A minibinder at an exposed tyrosine of a Gongylonema pulchrum macro domain protein

A tyrosine stands on a helix of the macro domain-containing protein from Gongylonema pulchrum, one turn from a glutamate and an arginine. It offers a binder an aromatic ring to pack against and a hydroxyl for hydrogen bonding. The binding outcomes described here are computed from predicted structures, and nothing is measured.

The target sequence, which may be one domain of the protein: MPDESAEFYENEGAGHCGPHFVYGSVTETQRAPSDNCDNALIVHVVDDSGSFGRGGVFDALRVKSQQVVDVYELAGKMGDLHVGDAHLVKNIAEELPITPLRQGSSFRNTGDDDDDDDEPTTSRQHSKWKVSAVLLVAQHYRKRDEISQDVLAKCLRKLASYAIDSGARSIHMPRIGYDKRNISWYAIERLICRILVARGIHTYIYYFNRRASTSAASDITPGKL

The starting 63-residue minibinder: RDEILEAFRQKLLENGVDPAEVEFMAALMRRNAAESNDEEFEKMVREIEEEVRSLIEEVRAAR

The predicted pose of the binder on its target:
Amino acid sequence: MPDESAEFYENEGAGHCGPHFVYGSVTETQRAPSDNCDNALIVHVVDDSGSFGRGGVFDALRVKSQQVVDVYELAGKMGDLHVGDAHLVKNIAEELPITPLRQGSSFRNTGDDDDDDDEPTTSRQHSKWKVSAVLLVAQHYRKRDEISQDVLAKCLRKLASYAIDSGARSIHMPRIGYDKRNISWYAIERLICRILVARGIHTYIYYFNRRASTSAASDITPGKL
Amino acid sequence: RDEILEAFRQKLLENGVDPAEVEFMAALMRRNAAESNDEEFEKMVREIEEEVRSLIEEVRAAR
């Protein structure tokens, strides 16, 4: 289990753009105090099949916005899903971002019988931000067990353009590709940092399963997160 | 493991790779190594070897 307190110190890069390692669902956006963006891009990897996936983040996105599913499947019908592409689906939600929790909040689940069952309202911010989705077509449907580093880099560069061109949007993603054996998370994280964070784009990486009863210990593999 | 990663850091510095980039890479390598099992670490080392070779070649080509 990675050290959560160390991750909140921001990486040693200038500008405090992250990567911000946070616990939660990527579809419940969080905003670090250092992040002044007005907009968020939720990111997920898709294949080129034209059939929107199931499980994990796919299910969460489907609940959050049918528009995401409809745009993806229409792109498939029109022959517009090409490996290396990124598809922006604008304005899928507007919501109050969550302030990321520090490690101290996590340790309160160690059997402490305190009266913190009513969380203060300060865990949510006071102004909404607009949320869009970006679907990275990083996999051919016949090779879903792999992610090419070159393809992912191409997708990430297009994602960076969306973030910059659309008024400094922040990027919110699960641990994309962590379950692929052909590429290490080191290589994926390096691409994320070089292509997004180093260019001044606030970037968040979400660890799912924080809501499990043993949140500090479990890194359950919930499918396609 | 630390010895392997320190060797990569020193090789990059000795071959003229920008020190800020080297320290960023070293920090990333150390964090990922701490989270890796032996199989994942071996995969990571092979990727780092290729990356280090490429960066050094880029520095030499730019001269």
């Amino acid at each position: 289990m990675p050290d959560e307190s160390a991750e909140f110190y921001e990486n040693e890069g200038a500008g405090h753009c992250g990567p911000h390692f946070v616990y939660g669902s990527v579809t419940e956006t969080q905003r670090a105090p250092s992040d002044n963006c007005d907009n968020a891009l939720i990111v997920h990897v898709v294949d080129d099949s034209g059939s929107f996936g199931r499980g994990g983040v796919f299910d969460a996105l489907r609940v959050k916005s049918q528009q995401v599913v409809d745009v993806y499947e229409l792109a498939g019908k029109m022959g517009d899903l090409h490996v290396g592409d990124a598809h922006l689906v604008k304005n899928i939600a507007e919501e109050l971002p969550i302030t990321p929790l520090r490690q101290g909040s996590s340790f309160r689940n160690t059997g402490d019988d305190d009266d913190d069952d009513d969380e203060p309202t300060t865990s949510r911010q006071h102004s909404k931000w607009k949320v869009s989705a970006v679907l990275l077509v990083a996999q051919h449907y016949r090779k879903r067990d792999e992610i090419s580093q070159d393809v992912l880099a191409k997708c990430l560069r297009k994602l960076a353009s969306y973030a910059i061109d659309s008024g400094a949007r922040s990027i919110h993603m699960p641990r994309i590709g962590y379950d692929k054996r052909n590429i290490s998370w080191y290589a994926i994280e390096r691409l994320i940092c070089r292509i997004l964070v180093a260019r001044g784009i606030h970037t968040y990486i979400y660890y799912f399963n924080r809501r499990a009863s043993t949140s500090a210990a479990s890194d359950i593999t919930p499918g396609k997160l | 493991r630390d010895e392997i990663l320190e060797a990569f850091r020193q090789k990059l510095l000795e071959n003229g790779v920008d020190p800020a980039e080297v320290e960023f890479m070293a920090a990333l390598m150390r964090r990922n190594a701490a989270e890796s099992n032996d199989e994942e670490f071996e995969k990571m080392v092979r990727e780092i070897e290729e990356e280090v070779r490429s960066l050094i070649e880029e520095v030499r080509a730019a001269r």

The tyrosine is target Y186, and its charged neighbours are E189 and R190. A loop containing R181 to S184 leads into their helix, and C193 and R194 lie farther along it. The binder meets this surface with its second helix (F24, L28, M29, R31, N32) and its third (K43, M44, E47, I48, E51). Each trial mutates the incumbent, the best design so far, and is compared with it.

In trial 1, L28I/M29W/K43R/M44F reduces predicted engagement of the target. Binder L28, M29 and M44 all rest against target Y186 in the incumbent, while K43 hydrogen-bonds to the backbone of target R181. The variant has no reliable docked position. Two new aromatic rings may crowd the tyrosine, but the four mutations cannot be judged separately.

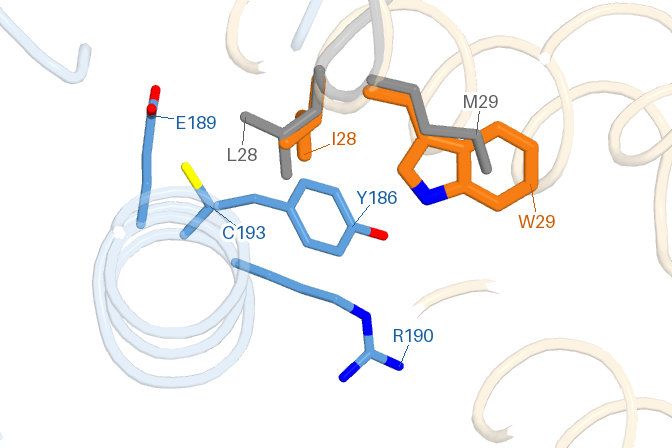
L28I and M29W laid onto the earlier pose near target Y186, E189 and R190, with old side chains gray, new ones orange and target residues blue. Here and below, any dashes link polar atoms that lie close in one sampled model; the description keeps to bonds found in a majority of the models.

In trial 2, R31K/K43R/E47L/E51Q lowers predicted affinity. Binder R31 forms a salt bridge with target E189, E47 hydrogen-bonds to target S184, and E51 bonds to target Y186 and pairs with R190. Leucine has no hydrogen-bonding side chain and glutamine has no charge, so a weakened polar network could explain why the complex becomes uncertain.

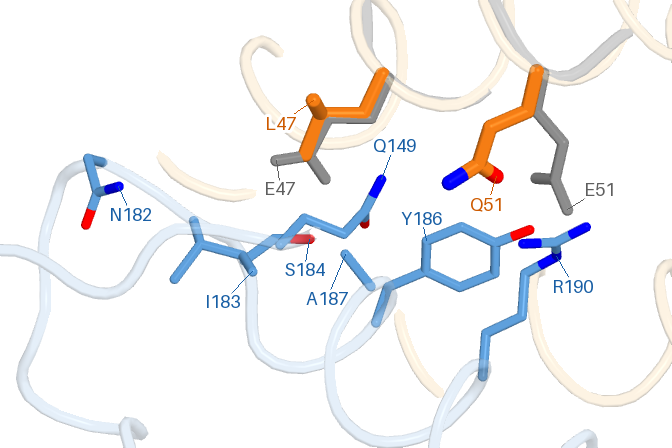
E51Q and E47L laid onto the earlier pose near target S184, Y186 and R190.

Trial 3 tests R31E, which is predicted to bind worse than the incumbent. The arginine, on the binder's second helix, lies against target F21 and pairs with E189. No dependable pose emerges for the glutamate, plausibly because the charge reversal turns attraction to E189 into repulsion.

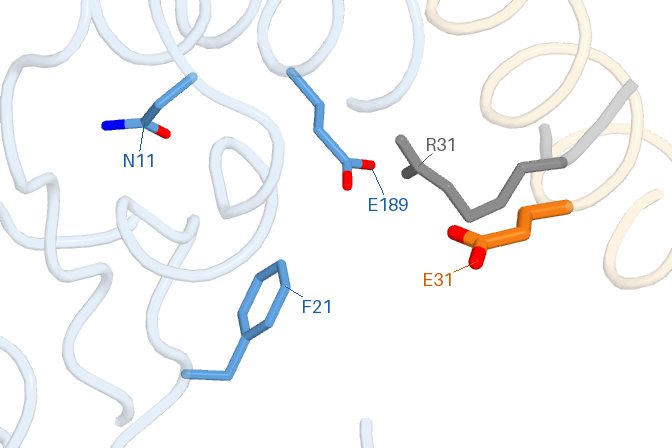
R31E with target N11, F21 and E189.

Trial 4 brings E47T/I48Y, and the modelled binding is probably looser. Binder E47 bonds to both the backbone and the side chain of target S184, and I48 touches Y186. Threonine may be too short for the first role, or tyrosine too large for the second. The variant cannot be placed with confidence, which leaves both readings open.

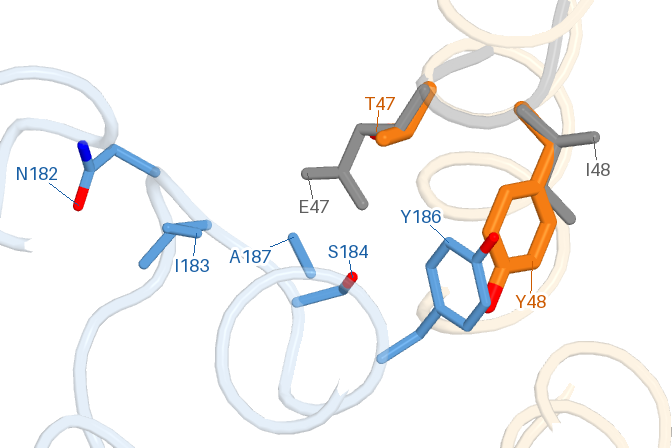
E47T and I48Y laid onto the earlier pose near target S184, Y186 and A187.

In trial 5, K43D makes a poorer predicted binder. The lysine reaches from the third helix to the target loop, bonding to the R181 backbone and leaning on S184. With aspartate the binding mode is unresolved. A short, negative side chain may be ill suited to a loop that presents backbone carbonyl oxygens.

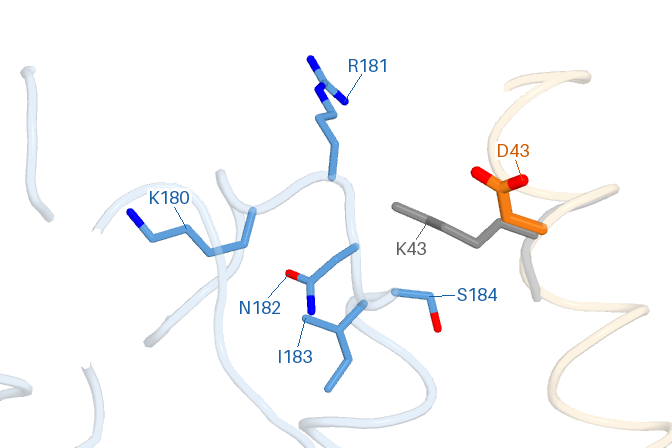
K43D laid onto the earlier pose near target R181, N182 and S184.

In trial 6, the predicted effect of N32W/E51V is reduced engagement. Binder N32 sits against target Y186 and hydrogen-bonds to E189. Tryptophan adds considerable bulk there, while valine cannot reproduce the polar bonds of E51. Either could account for the lack of a well-defined complex.

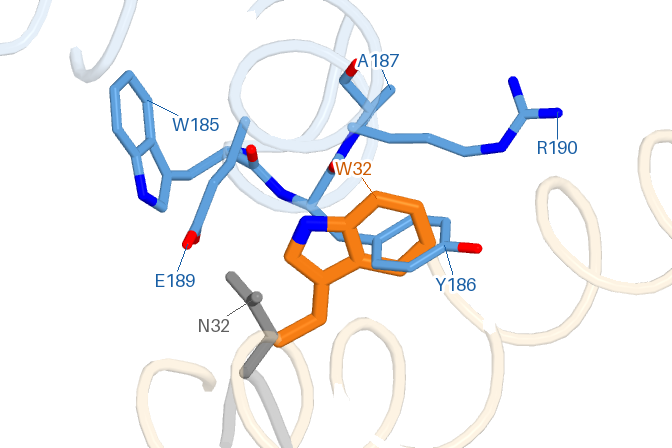
N32W laid onto the earlier pose near target W185, Y186 and E189.

In trial 7, N32F alone lowers computed affinity. Phenylalanine cannot make the asparagine's hydrogen bond to target E189, and it needs much more room beside Y186. Again the docking is uncertain. Both aromatic residues tried here appear in weaker designs, which suggests that space is limited.

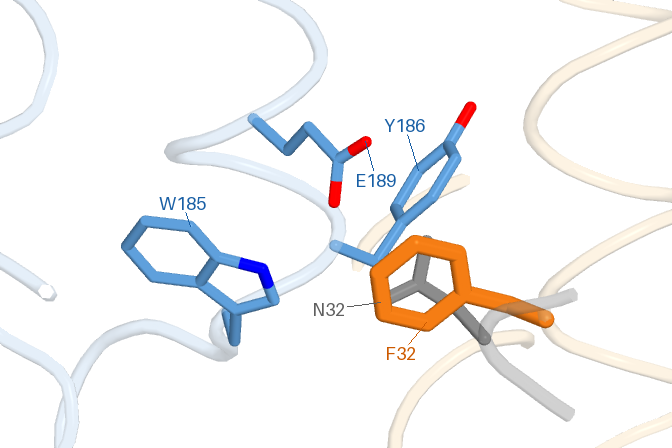
N32F with target W185, Y186 and E189.

Trial 8 combines R31L/N32V/E40W/E47S, and the predictions indicate worse binding. Binder E40 has no consistent contact with the target, but the other three mutations remove both polar partners of target E189 and shorten the partner of S184. No trustworthy pose results, and no single mutation can be blamed.

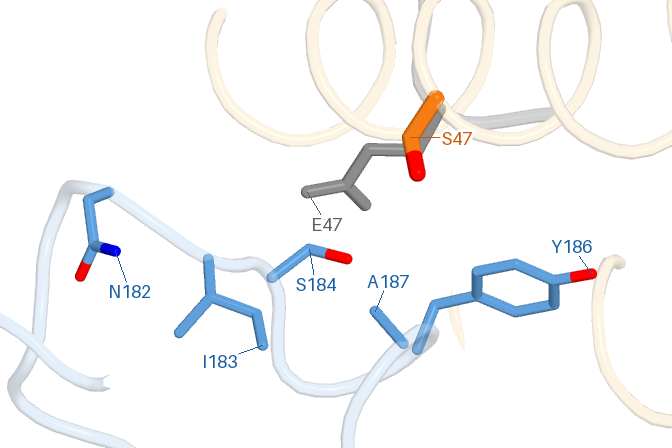
E47S laid onto the earlier pose near target S184, Y186 and A187.

Trial 9 isolates E51M, for which the computed binding is probably looser. Methionine has a similar reach to glutamate but lacks the carboxylate that accepts a hydrogen bond from target Y186 and pairs with R190. The complex is left ill defined, suggesting that this position needs more than packing. The starting design remains the incumbent.

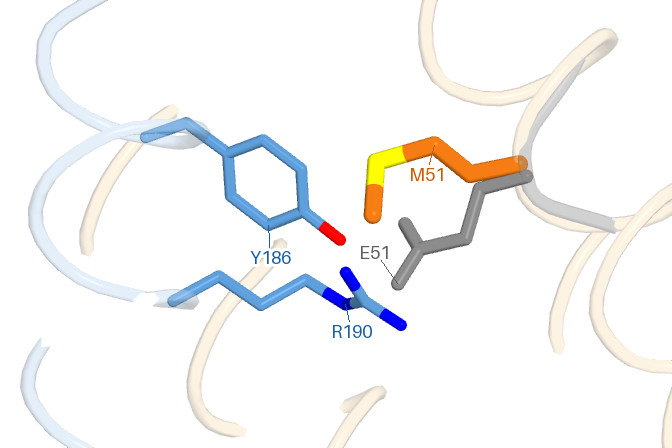
E51M laid onto the earlier pose near target Y186 and R190.

In trial 10, N32T/I48V makes a far better predicted binder. Both new side chains still touch target Y186, although position 32 gives up its hydrogen bond to E189. Binder E51 now also packs against Y186, K43 against N182 and M44 against S184, while R31 leaves F21. Two compact, β-branched residues may let the helices settle more closely around the tyrosine, though their separate shares are unknown. Both mutations are carried forward.

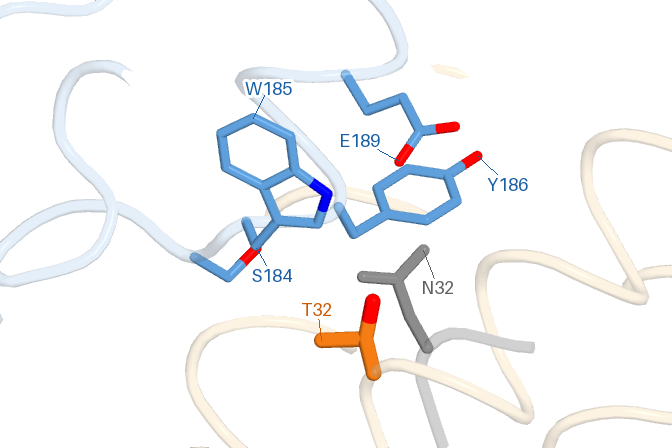
N32T with target W185, Y186 and E189.

In trial 11, F24Q improves predicted engagement. The phenylalanine on the second helix lies against target C193, whereas the glutamine only grazes G13. The contacts do not explain the gain, although a polar residue may be more comfortable at this edge of the site. The variant becomes the incumbent.

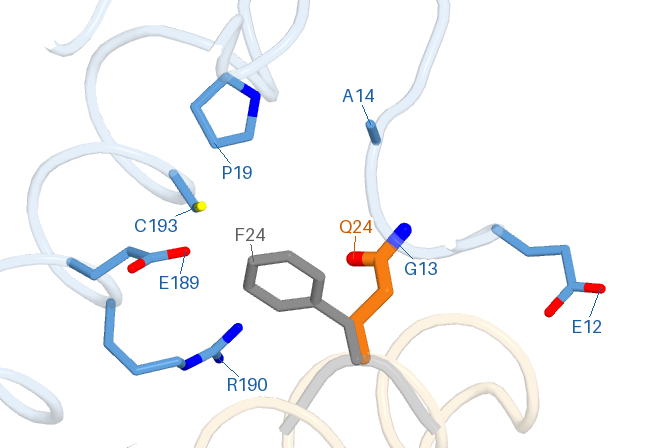
F24Q with target G13, R190 and C193.

In trial 12, L28R sharply lowers predicted affinity. Arginine touches the same target residues as leucine, Y186, E189 and R190, but the binder shifts. Its A27, R30 and R31 gain contacts with target E12, while E21 and M25 lose R190 and K43 stops packing on R181. A long, charged side chain probably fits badly in the middle of the interface, and the new peripheral contacts do not compensate.

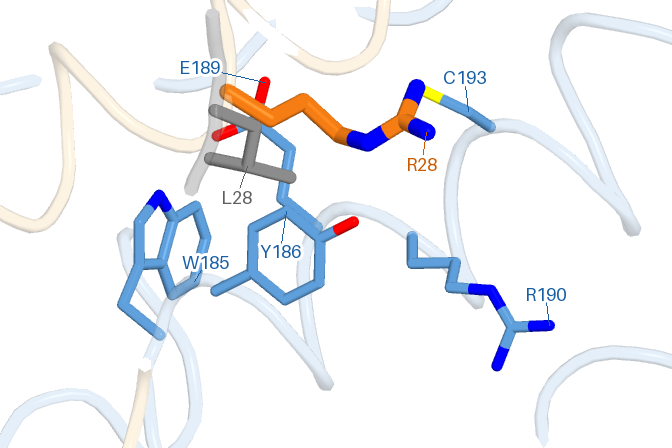
L28R with target Y186, E189 and R190.

Trial 13 places the opposite charge there with L28E, which is also predicted to bind far worse. The glutamate keeps the leucine's three neighbours and forms a salt bridge with target R190, but it lies close to the like charge of E189. Binder E47 loses its packing on A187 and E51 its packing on Y186, despite gains elsewhere such as an E35 salt bridge to target R175. Flanked by an acid and a base, position 28 seems to tolerate neither charge.

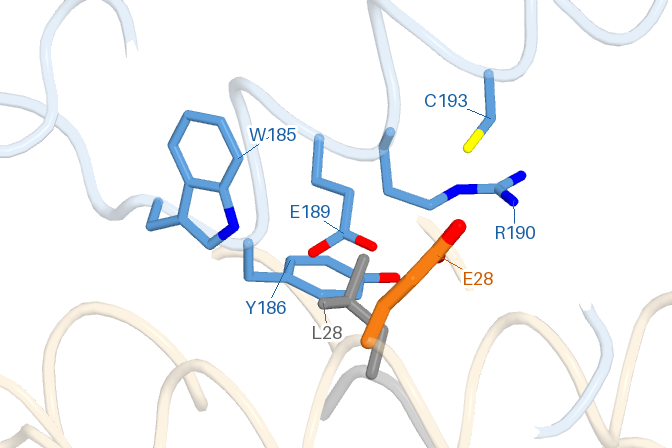
L28E with target Y186, E189 and R190.

Trial 14 introduces E47H/L55Q, and the modelled binding is probably much looser. Histidine keeps the bond to the target S184 backbone and adds one to Q149, but loses the bond to the serine side chain. Position 55 only brushes target R190 and R194, before and after. The binder moves, K43 loses packing on R181 and N182, and E58 loses its salt bridge with R194. The histidine is the likelier cause, although it is not tested alone.

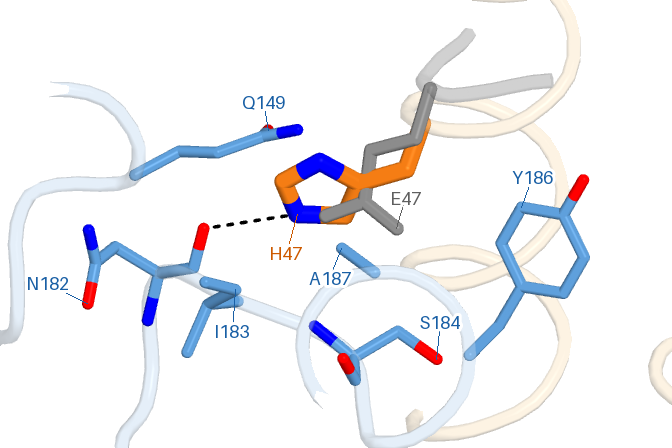
E47H with target Q149, S184 and A187.

In trial 15, L28I makes a better predicted binder. Isoleucine covers target Y186, E189 and R190 as leucine does and remains nonpolar. Around it, binder Q24 gains a hydrogen bond to R190, T32 gains one to the Y186 backbone and R31 returns to F21, while E47 loses contact with A187. The different branching may seat the second helix better. L28I is kept, a reminder that a mutation from a losing group, here that of trial 1, can help in another setting.

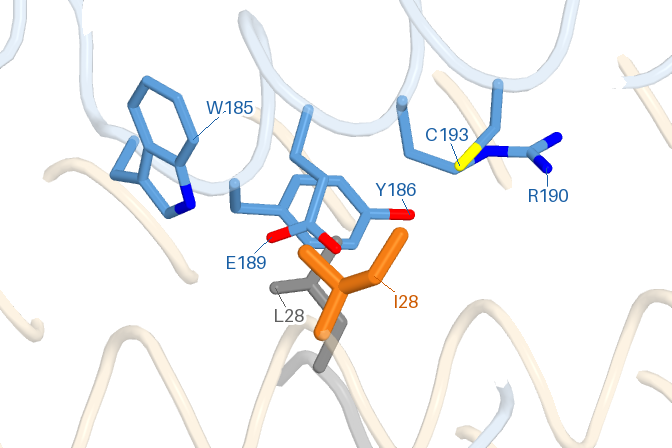
L28I with target Y186, E189 and R190.

In trial 16, E51D leaves predicted engagement comparable to the incumbent's. Aspartate keeps the hydrogen bond to target Y186 and the salt bridge with R190, but no longer packs on R190 or reaches R194. Binder E21 and Q24 also lose contacts with R190. The carboxylate thus appears to matter more than the length of its stalk. The incumbent is unchanged.

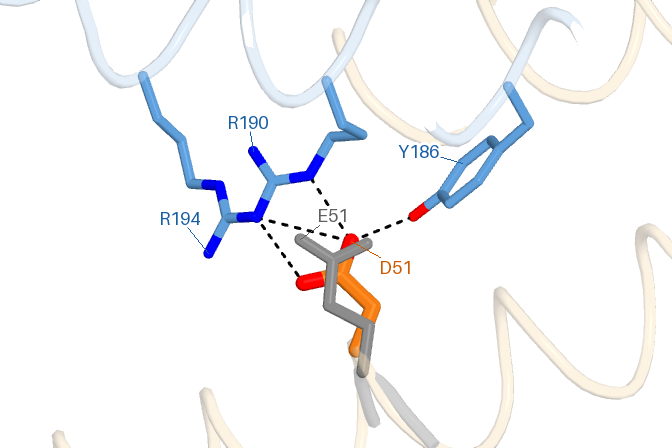
E51D with target Y186, R190 and R194.

In trial 17, K43V/E47D/E50R/E51D raises predicted affinity. Valine gives up the lysine's contacts with target R181 but still packs on I183 and S184, and binder R46 gains a bond to the N182 backbone. D47 keeps both hydrogen bonds to S184 and touches A187. R50 bonds to target Q149, where E50 had no lasting contact, and D51 holds Y186 and R190. Shorter side chains may draw the third helix toward the target. E51D makes little difference alone, and the other three are not isolated, so the gain belongs to the group. All four are carried forward.

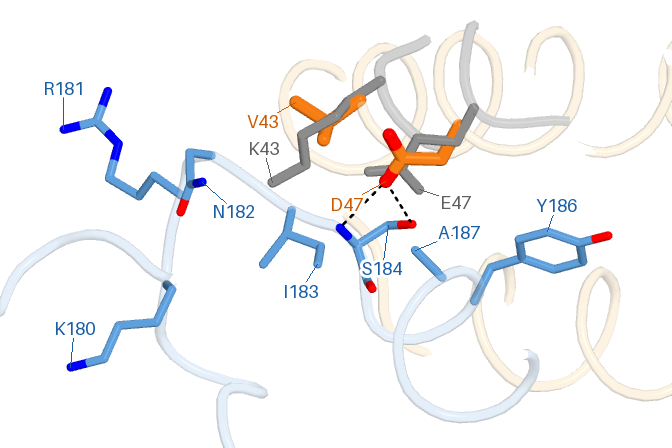
K43V and E47D with target I183, S184 and A187.

Trial 18 tests I28D, which is predicted to bind far worse. Aspartate still touches target Y186 but stops packing against E189 and R190, and its charge lies near that of E189. Binder Q24 loses R190 and C193, and A27 loses E12. Lost nonpolar cover and charge repulsion probably act together, and the incumbent stands.

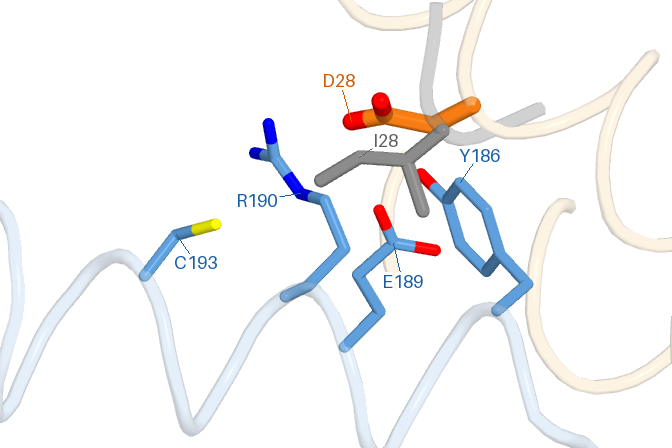
I28D with target Y186, E189 and R190.

The best design is that of trial 17, carrying F24Q/L28I/N32T/K43V/E47D/I48V/E50R/E51D. Its interface is confidently modelled, and it is predicted to bind far better than the start.

Its sequence: RDEILEAFRQKLLENGVDPAEVEQMAAIMRRTAAESNDEEFEVMVRDVERDVRSLIEEVRAAR

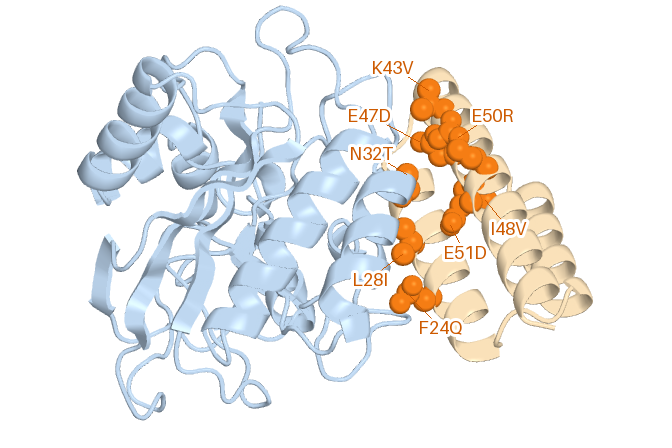
The final complex, with the target pale blue, the binder pale orange and side chains that differ from the start as orange spheres.

The predictions favor a binder that surrounds target Y186 with nonpolar or compact side chains: isoleucine at binder position 28, threonine at 32 and valine at 48, alongside methionines at 29 and 44. Around this core they favor a carboxylate at 51 for target Y186 and R190, an arginine at 31 for E189, and an acid at 47 that bonds to both the backbone and the side chain of S184. At the edges, glutamine is preferred to phenylalanine at 24, while valine at 43 and arginine at 50 are supported only as part of a group.

The predictions disfavor charge of either sign at 28, an acid at 31 or 43, and a nonpolar residue at 51. They also argue against aromatic bulk around the tyrosine, most directly at 32. An added salt bridge or hydrogen bond is not expected to rescue a design whose central side chains fit poorly.